The target was a nucleotidyltransferase domain-containing protein from a Bacteroidota bacterium, possibly one domain of a longer chain.

Target sequence: MISKNQIDRIKQILVKIEKPQMIYLFGSYAYGKPNESSDIDILVINDYNLPRRKRGLQARKELAKLRLPIDIIFYTPDEVNKYNDASLAFITSITQKGRKLYEQPTVE

Starting binder, a nanobody numbered sequentially along the chain: QVQLVESGGGSVQPGGSLRLSCVVSGYTYSTKWMGWFRQVPGKGLEWVSGILTKSGTTYYADSVKGRFTISQDNAKNTVYLQMNSLKPEDTAMYYCAAVTINYYDGELTVYWGKGTQVTVSS

A model of the two together, with the target as the first chain:
Amino acid sequence: MISKNQIDRIKQILVKIEKPQMIYLFGSYAYGKPNESSDIDILVINDYNLPRRKRGLQARKELAKLRLPIDIIFYTPDEVNKYNDASLAFITSITQKGRKLYEQPTVE
Amino acid sequence: QVQLVESGGGSVQPGGSLRLSCVVSGYTYSTKWMGWFRQVPGKGLEWVSGILTKSGTTYYADSVKGRFTISQDNAKNTVYLQMNSLKPEDTAMYYCAAVTINYYDGELTVYWGKGTQVTVSS
């Protein structure tokens, strides 16, 4: 079972490396009943200019050192709030009902 | 190889009920999301409902809230759509979709069923 402290460490690493707009937790650890085989499911929102598979490579390498079962995906703000295909409906579902781990402060 | 099979469509009078099923078969490790879409001839695909399969969190389009209920049976890799208080405007081909995440690179793979027809008419 993954602790709150371990999830917070993942968040801190992601904030440092990705400087994201938002981080969401979803899946069992957000609002479900996690067990020993449960993944830590994370969505990172940022202004990526890369194809999806090339996003967050440095973060993935650093998080791999933790040896935790992390499923992480990296999307842009423009890719959320769309229901016109299944992948976007999935991502939008996370941003509407997922647990926020981090939101970038608004600059005045 | 990976297949989604919908069932439960048919014809019903306004105010009636139908229950759709979607079974995922073939090689897959885990599904993160399943959902229902529908298409009326001459119109685009419309999202109906979805479920984050690991948390059980459910989502609905405004047009079906309070009338439709999505649920799952993870032991059977099956998602259901209970459709109550059906209206003529619910007439459409209903498609099930499943989304998986590649563990190594985060790529999403979407699997689609072939569809099941729902017809609501007096």

Both the structures and the effects on binding described here came from a structure prediction model; they are presumably reasonable guesses, and none of them was measured.

The first mutant carried W33F, in CDR1. Model says this substitution greatly weakens the interface with the target, so the starting design stayed the incumbent. The binder's W33 had packed on the target's A86, A89 and F90 and hydrogen-bonded to S93. With phenylalanine there, the model no longer settled on a clear binding arrangement. Phenylalanine is still aromatic, but it is smaller and cannot form a side-chain hydrogen bond, which probably left the S93 side of this site unsatisfied.

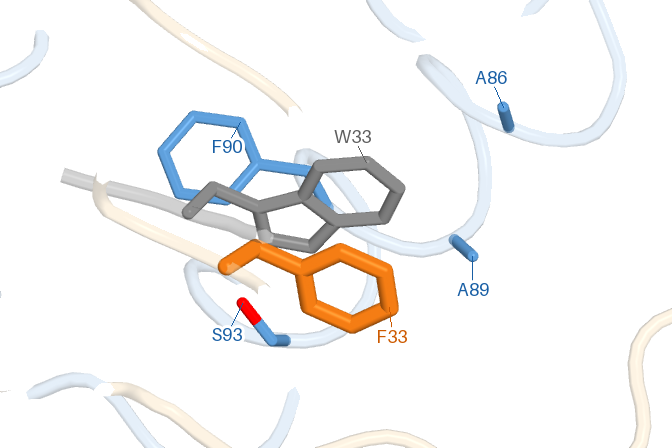
W33F up close, with the old side chain in gray, the new one in orange and the target's A86, A89, F90 and S93 in blue. Throughout, dashed lines are the polar contacts of just the one model drawn; the text goes by what most predictions agree on, which may be fewer bonds.

The next mutant combined S55A in CDR2 with Y103L in CDR3. Provided S55A + Y103L is present, the binder's hold on the target is predicted to loosen, and the incumbent was kept. A55 still packed on the target's G27, as S55 had. Y103 had only brushed R60, L68, I70 and D71, and L103 came near just R60 and D71. Elsewhere the mutant even gained a backbone hydrogen bond from the binder's T58 to K97, and E107 now packed on R52. The contacts do not account for the drop, and the pair does not show which substitution was responsible.

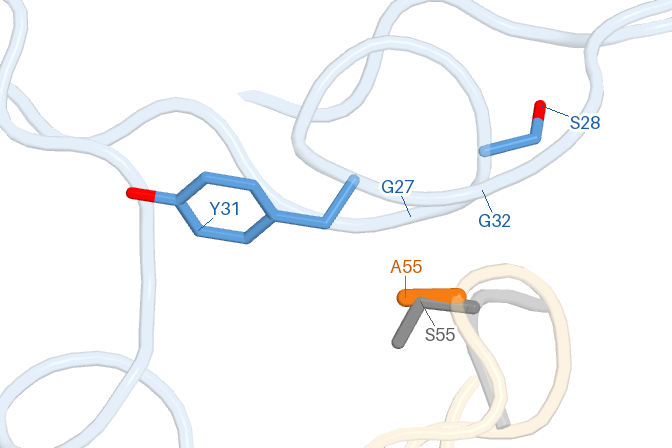
S55A at the binder's CDR2, with the target's G27, S28, Y31 and G32.

D105S changed a CDR3 residue close to the target's R60. It is expected to weaken binding, so the incumbent did not change. D105 had made a hydrogen bond to R60 through its backbone, and S105 made the same one, as a bond that does not depend on the side chain can. The binder's Y103 also picked up packing on D71. Nothing in these contacts explains the loss.

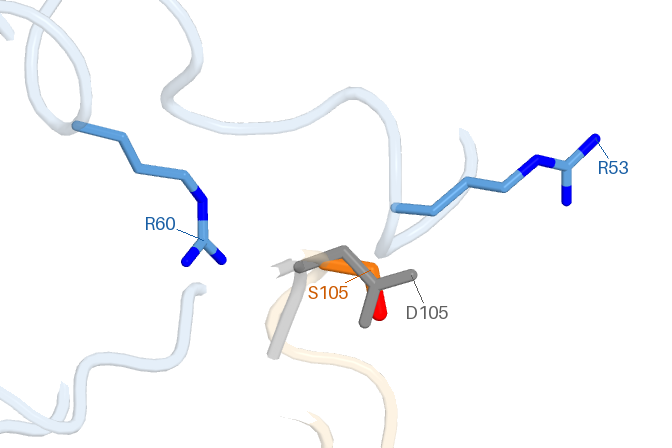
D105S in CDR3, with the target's R53 and R60.

L108Y fell in the part of CDR3 that lay against a largely hydrophobic stretch of the target. Model says L108Y greatly weakens the interface with the target; the incumbent stood. L108 had packed on Y75, S87, F90 and I91. No reliable placement of the mutant on the target emerged, so there were no new contacts to compare. Tyrosine is bulkier than leucine and brings a polar hydroxyl, and a pocket already filled by leucine probably had no room for either.

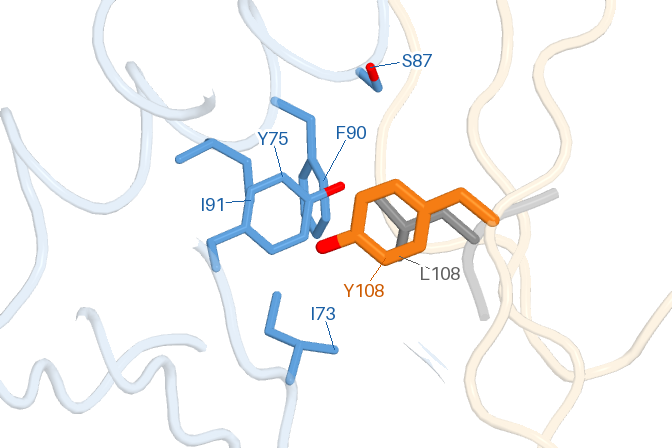
L108Y in CDR3, surrounded by the target's I73, Y75, S87, F90 and I91.

A97M sat at the start of CDR3. Provided A97M is present, the binder's hold on the target is predicted to loosen badly, and the incumbent was retained. A97 had made only marginal contact with the target's A86, so little direct binding was at stake. Even so, the model lost its confidence in how the two proteins fit together. Methionine is much larger than alanine, and the likeliest reading is that this spot, close to the target, could not take the extra bulk.

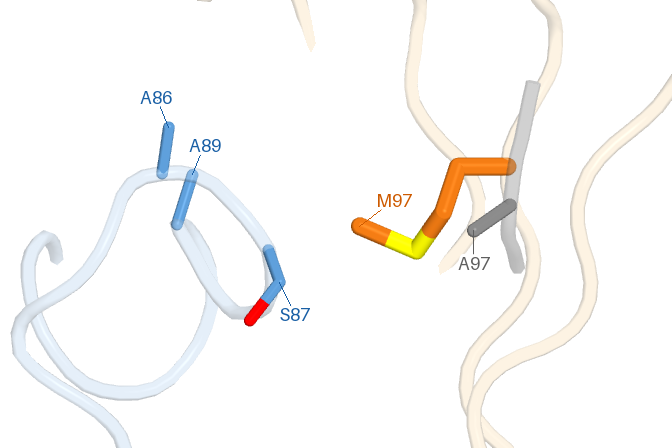
A97M in CDR3, with the target's A86, S87 and A89.

S55T + V110F paired a CDR2 substitution with one late in CDR3. The pair is expected to weaken binding severely, leaving the incumbent in place. S55 had packed on the target's G27, and V110 on A86 and S87. In the mutant neither contact could be read with any confidence. Both new side chains are larger than the ones they replaced, so crowding is a fair suspicion, but the trial cannot say at which position.

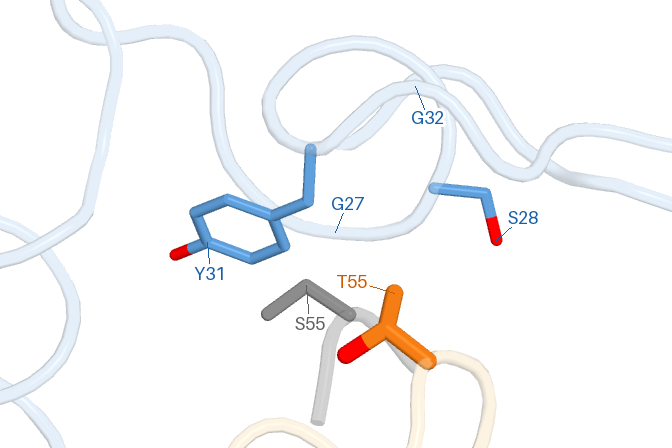
S55T in CDR2, with the target's G27, S28, Y31 and G32.

W33N + D105T returned to two positions already tested, one in CDR1 and one in CDR3. Model says W33N + D105T greatly weakens the interface with the target, and the incumbent held its place. W33 had supplied the packing on A86, A89 and F90 and the hydrogen bond to S93; D105 had supplied the backbone hydrogen bond to R60. The model gave no dependable arrangement for either replacement. Asparagine is polar but has none of tryptophan's broad aromatic surface, which makes W33N the likelier culprit, although the pair does not prove it.

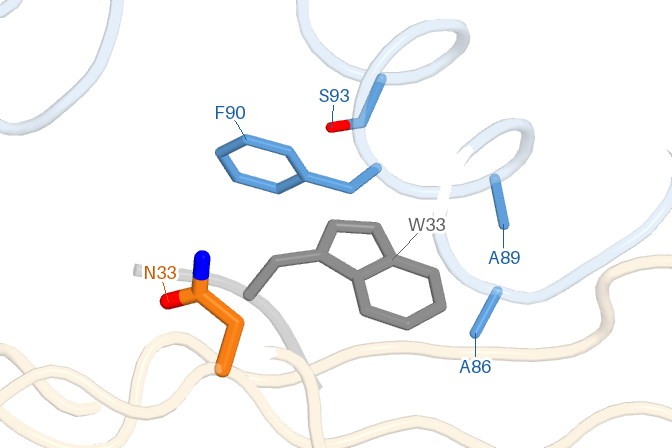
W33N in CDR1, with the target's A86, A89, F90 and S93.

Y103R put a positive charge in CDR3. Provided Y103R is present, the binder's hold on the target is predicted to tighten, and this mutant became the new incumbent. Where Y103 had made only glancing contact with R60, L68, I70 and D71, R103 formed salt bridges with D39 and D71. The cost was the hydrogen bond from the binder's E107 to the backbone of R53, though E107 kept its salt bridge to that residue. The gain probably came from matching a positive side chain to an acidic patch.

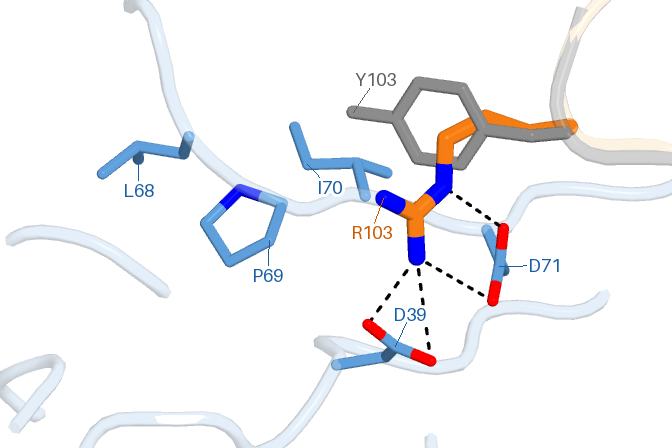
Y103R in CDR3, with the target's D39, L68, P69, I70 and D71.

E107D, also in CDR3, shortened an acidic side chain. It is expected to leave binding about as it was, so the incumbent was not replaced. E107 had packed on the target's R53 and formed a salt bridge with it, and D107 did both. The two residues carry the same charge and differ only in length, so the even result is unsurprising.

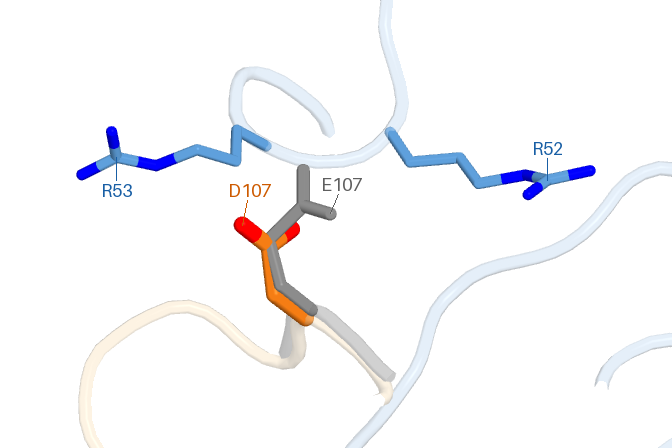
E107D in CDR3, with the target's R52 and R53.

K32M + R103K altered two positively charged residues facing the same acidic patch, one in CDR1 and one in CDR3. Model says K32M + R103K greatly weakens the interface with the target; the incumbent remained. K32 had formed salt bridges with D39, D41 and D71 while packing on D41, D71 and F90. M32 packed only on F26 and F90. K103 kept the salt bridge to D39 but not the one to D71. The binder's K54 gained a salt bridge to D41 and T58 a backbone hydrogen bond to K97, while L52 lost its packing on I94. The pair gave up a positive charge beside three aspartates, which probably hurt, but the share owed to each substitution is unknown.

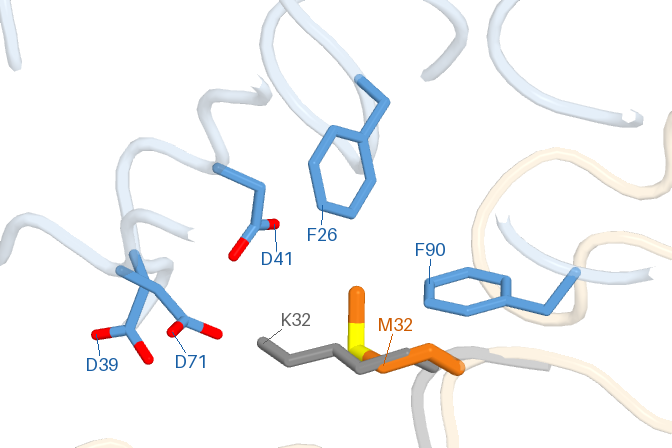
K32M in CDR1, with the target's F26, D39, D41, D71 and F90.

T57P changed a CDR2 residue near one end of the interface. Provided T57P is present, the binder's hold on the target is predicted to tighten, and the mutant took over as incumbent, with Y103R retained. T57 had packed on the target's K97; P57 packed on both K97 and Y31. The neighboring T58 gained a backbone hydrogen bond to K97, and I101 reached F26. In exchange, K54 stopped packing on G27 and S55 on Y31. Proline is rigid and nonpolar, so it may have suited the face of Y31 while steadying the loop.

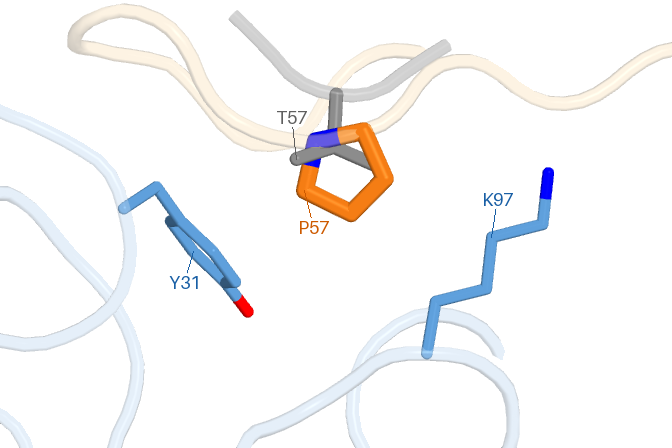
T57P in CDR2, with the target's Y31 and K97.

L52M + D105T joined a CDR2 substitution to one in CDR3. The pair is expected to improve binding, and it was carried forward as the new incumbent. M52 packed on Y31, F90, S93 and I94, exactly the residues L52 had touched, and T105 kept the backbone hydrogen bond to R60. With the listed contacts unchanged, they offer no explanation for the gain. Nor can it be assigned to either substitution, although D105S alone had been predicted to weaken an earlier incumbent.

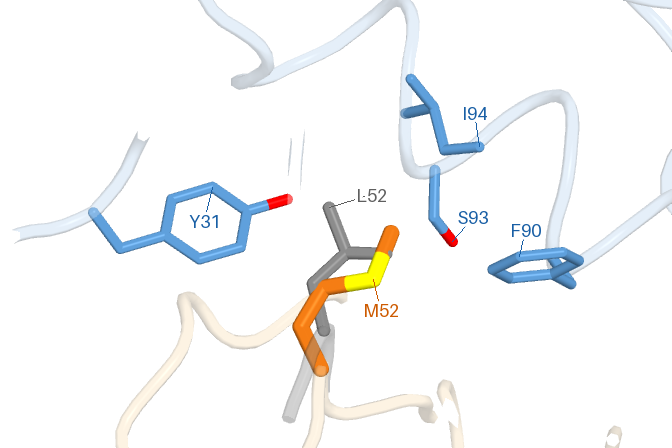
L52M in CDR2, with the target's Y31, F90, S93 and I94.

M34V + Y104T touched CDR1 and CDR3 at positions with little or no role at the interface. Model says M34V + Y104T leaves the interface with the target about as strong as before, and the incumbent was kept. M34 had no steady contact with the target, and neither did V34. Y104 had grazed R60, and T104 did the same. With so little contact to lose, a flat result makes sense.

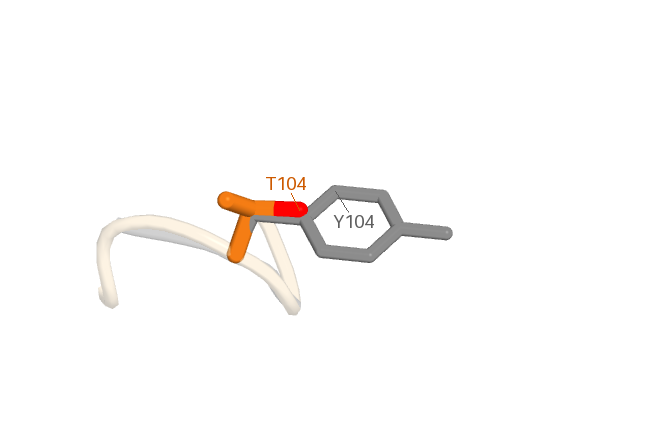
Y104T in CDR3, where no target residue lies close enough to be drawn.

P57D + V99G combined a CDR2 substitution with one in CDR3. Provided P57D + V99G is present, the binder's hold on the target is predicted to loosen drastically, so the incumbent stayed. P57 had packed on Y31 and K97, and V99 on A86 and F90. The model could not place the mutant with any certainty. Glycine has no side chain with which to cover A86 and F90, a plausible source of trouble, but the effect of P57D cannot be separated from it.

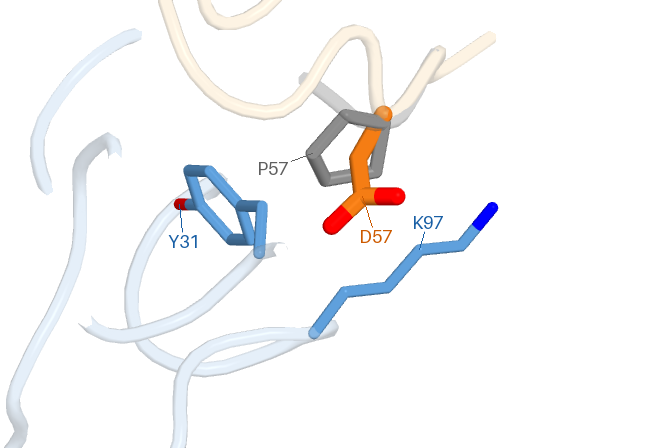
P57D laid onto the earlier design's pose, with the target's Y31 and K97.

M52D placed an acidic residue in CDR2. It is expected to weaken binding, and the incumbent was unchanged. M52 had packed on Y31, F90, S93 and I94. D52 kept only Y31, packing on it and gaining a hydrogen bond to it, and the binder's I101 lost its packing on D71. A short, charged side chain is a poor substitute for a nonpolar one against F90 and I94, and the new hydrogen bond apparently did not make up the difference.

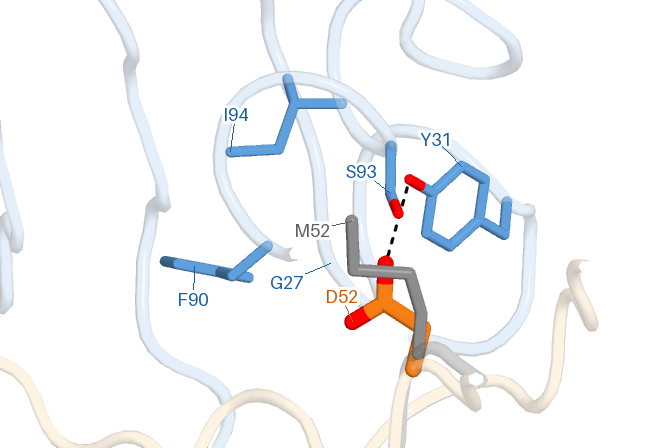
M52D in CDR2, with the target's G27, Y31, F90, S93 and I94.

I101W enlarged a hydrophobic CDR3 residue at the center of the interface. Model says I101W greatly weakens the interface with the target, and the incumbent stood. I101 had packed on F26, D71, I73 and F90, whereas W101 kept only D71 and I73. Nearby, R103 lost its salt bridges to D39 and D71 and its packing on P69. The larger ring system probably did not fit, and it appears to have disturbed the charged contacts beside it.

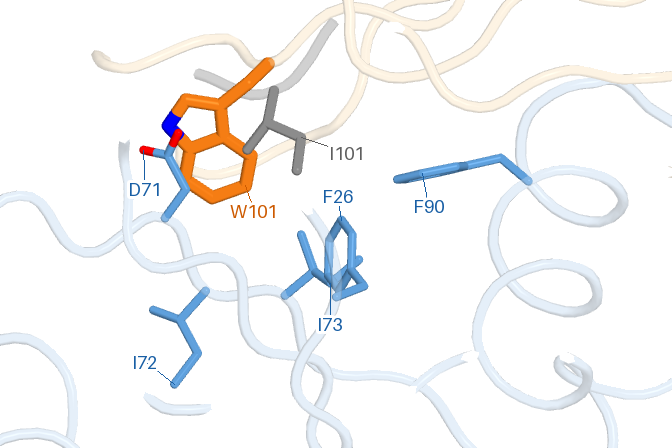
I101W in CDR3, with the target's F26, D71, I72, I73 and F90.

K32N + I101W repeated that CDR3 substitution alongside a new one in CDR1. Provided K32N + I101W is present, the binder's hold on the target is predicted to loosen severely, and the incumbent was kept. N32 packed on F90 but had none of K32's salt bridges to D39, D41 and D71. W101 packed on D71, I72, I73 and F90, yet still missed F26, and R103 again lost P69. Asparagine carries no charge to offer the aspartates, which may have added to the harm, but I101W had already been predicted to do great damage alone.

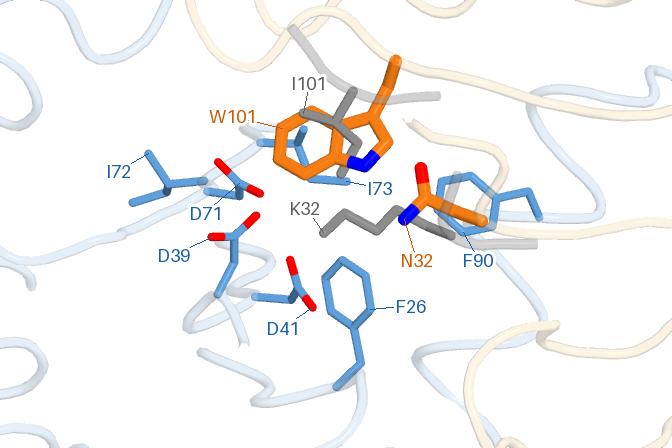
K32N and I101W together, with the target's F26, D39, D41, D71, I72, I73 and F90.

The best design overall was therefore the mutant carrying Y103R, T57P, L52M and D105T, which the model rated far above the starting binder, with a confident interface.

Final binder sequence: QVQLVESGGGSVQPGGSLRLSCVVSGYTYSTKWMGWFRQVPGKGLEWVSGIMTKSGPTYYADSVKGRFTISQDNAKNTVYLQMNSLKPEDTAMYYCAAVTINRYTGELTVYWGKGTQVTVSS

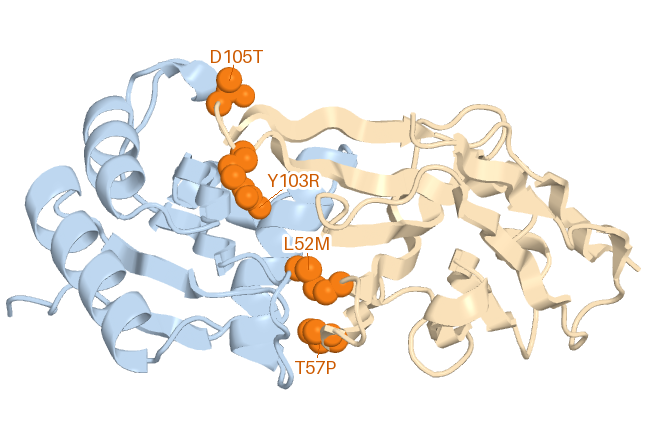
The whole final complex, with the target in pale blue, the binder in pale orange and the side chains that differ from the start as orange spheres.

The predictions favor a binder that covers the target's hydrophobic surface around A86, A89 and F90 while answering the acidic patch at D39, D41 and D71. For the first job, position 33 seems to need tryptophan: phenylalanine alone was predicted to fail badly, and asparagine failed in a pair. Leucine suited 108 and isoleucine suited 101, where larger aromatic residues did not. Position 52 favored a flexible nonpolar side chain, leucine or methionine, over aspartate. Valine at 99 is worth keeping, though its replacement by glycine was tested only beside another substitution.

For the acidic patch, arginine at 103 was the clearest gain. Lysine at 32 looks valuable too, but both of its replacements were tested in pairs, so its own weight is uncertain. On the opposite side of the charge balance, position 107 wants an acidic residue for R53, and glutamate and aspartate served about equally.

At the edge, proline at 57 was favored beside Y31 and K97. Position 105 reached R60 through its backbone; serine there was unfavorable, while threonine appeared in a winning pair, so its preference remains open. The main things to avoid are extra bulk at 97, 101 and 108, and the loss of positive charge opposite the aspartates. Larger residues at 55 and 110 also deserve caution, though they were tried only together. Positions 34 and 104 seem to offer little leverage in either direction.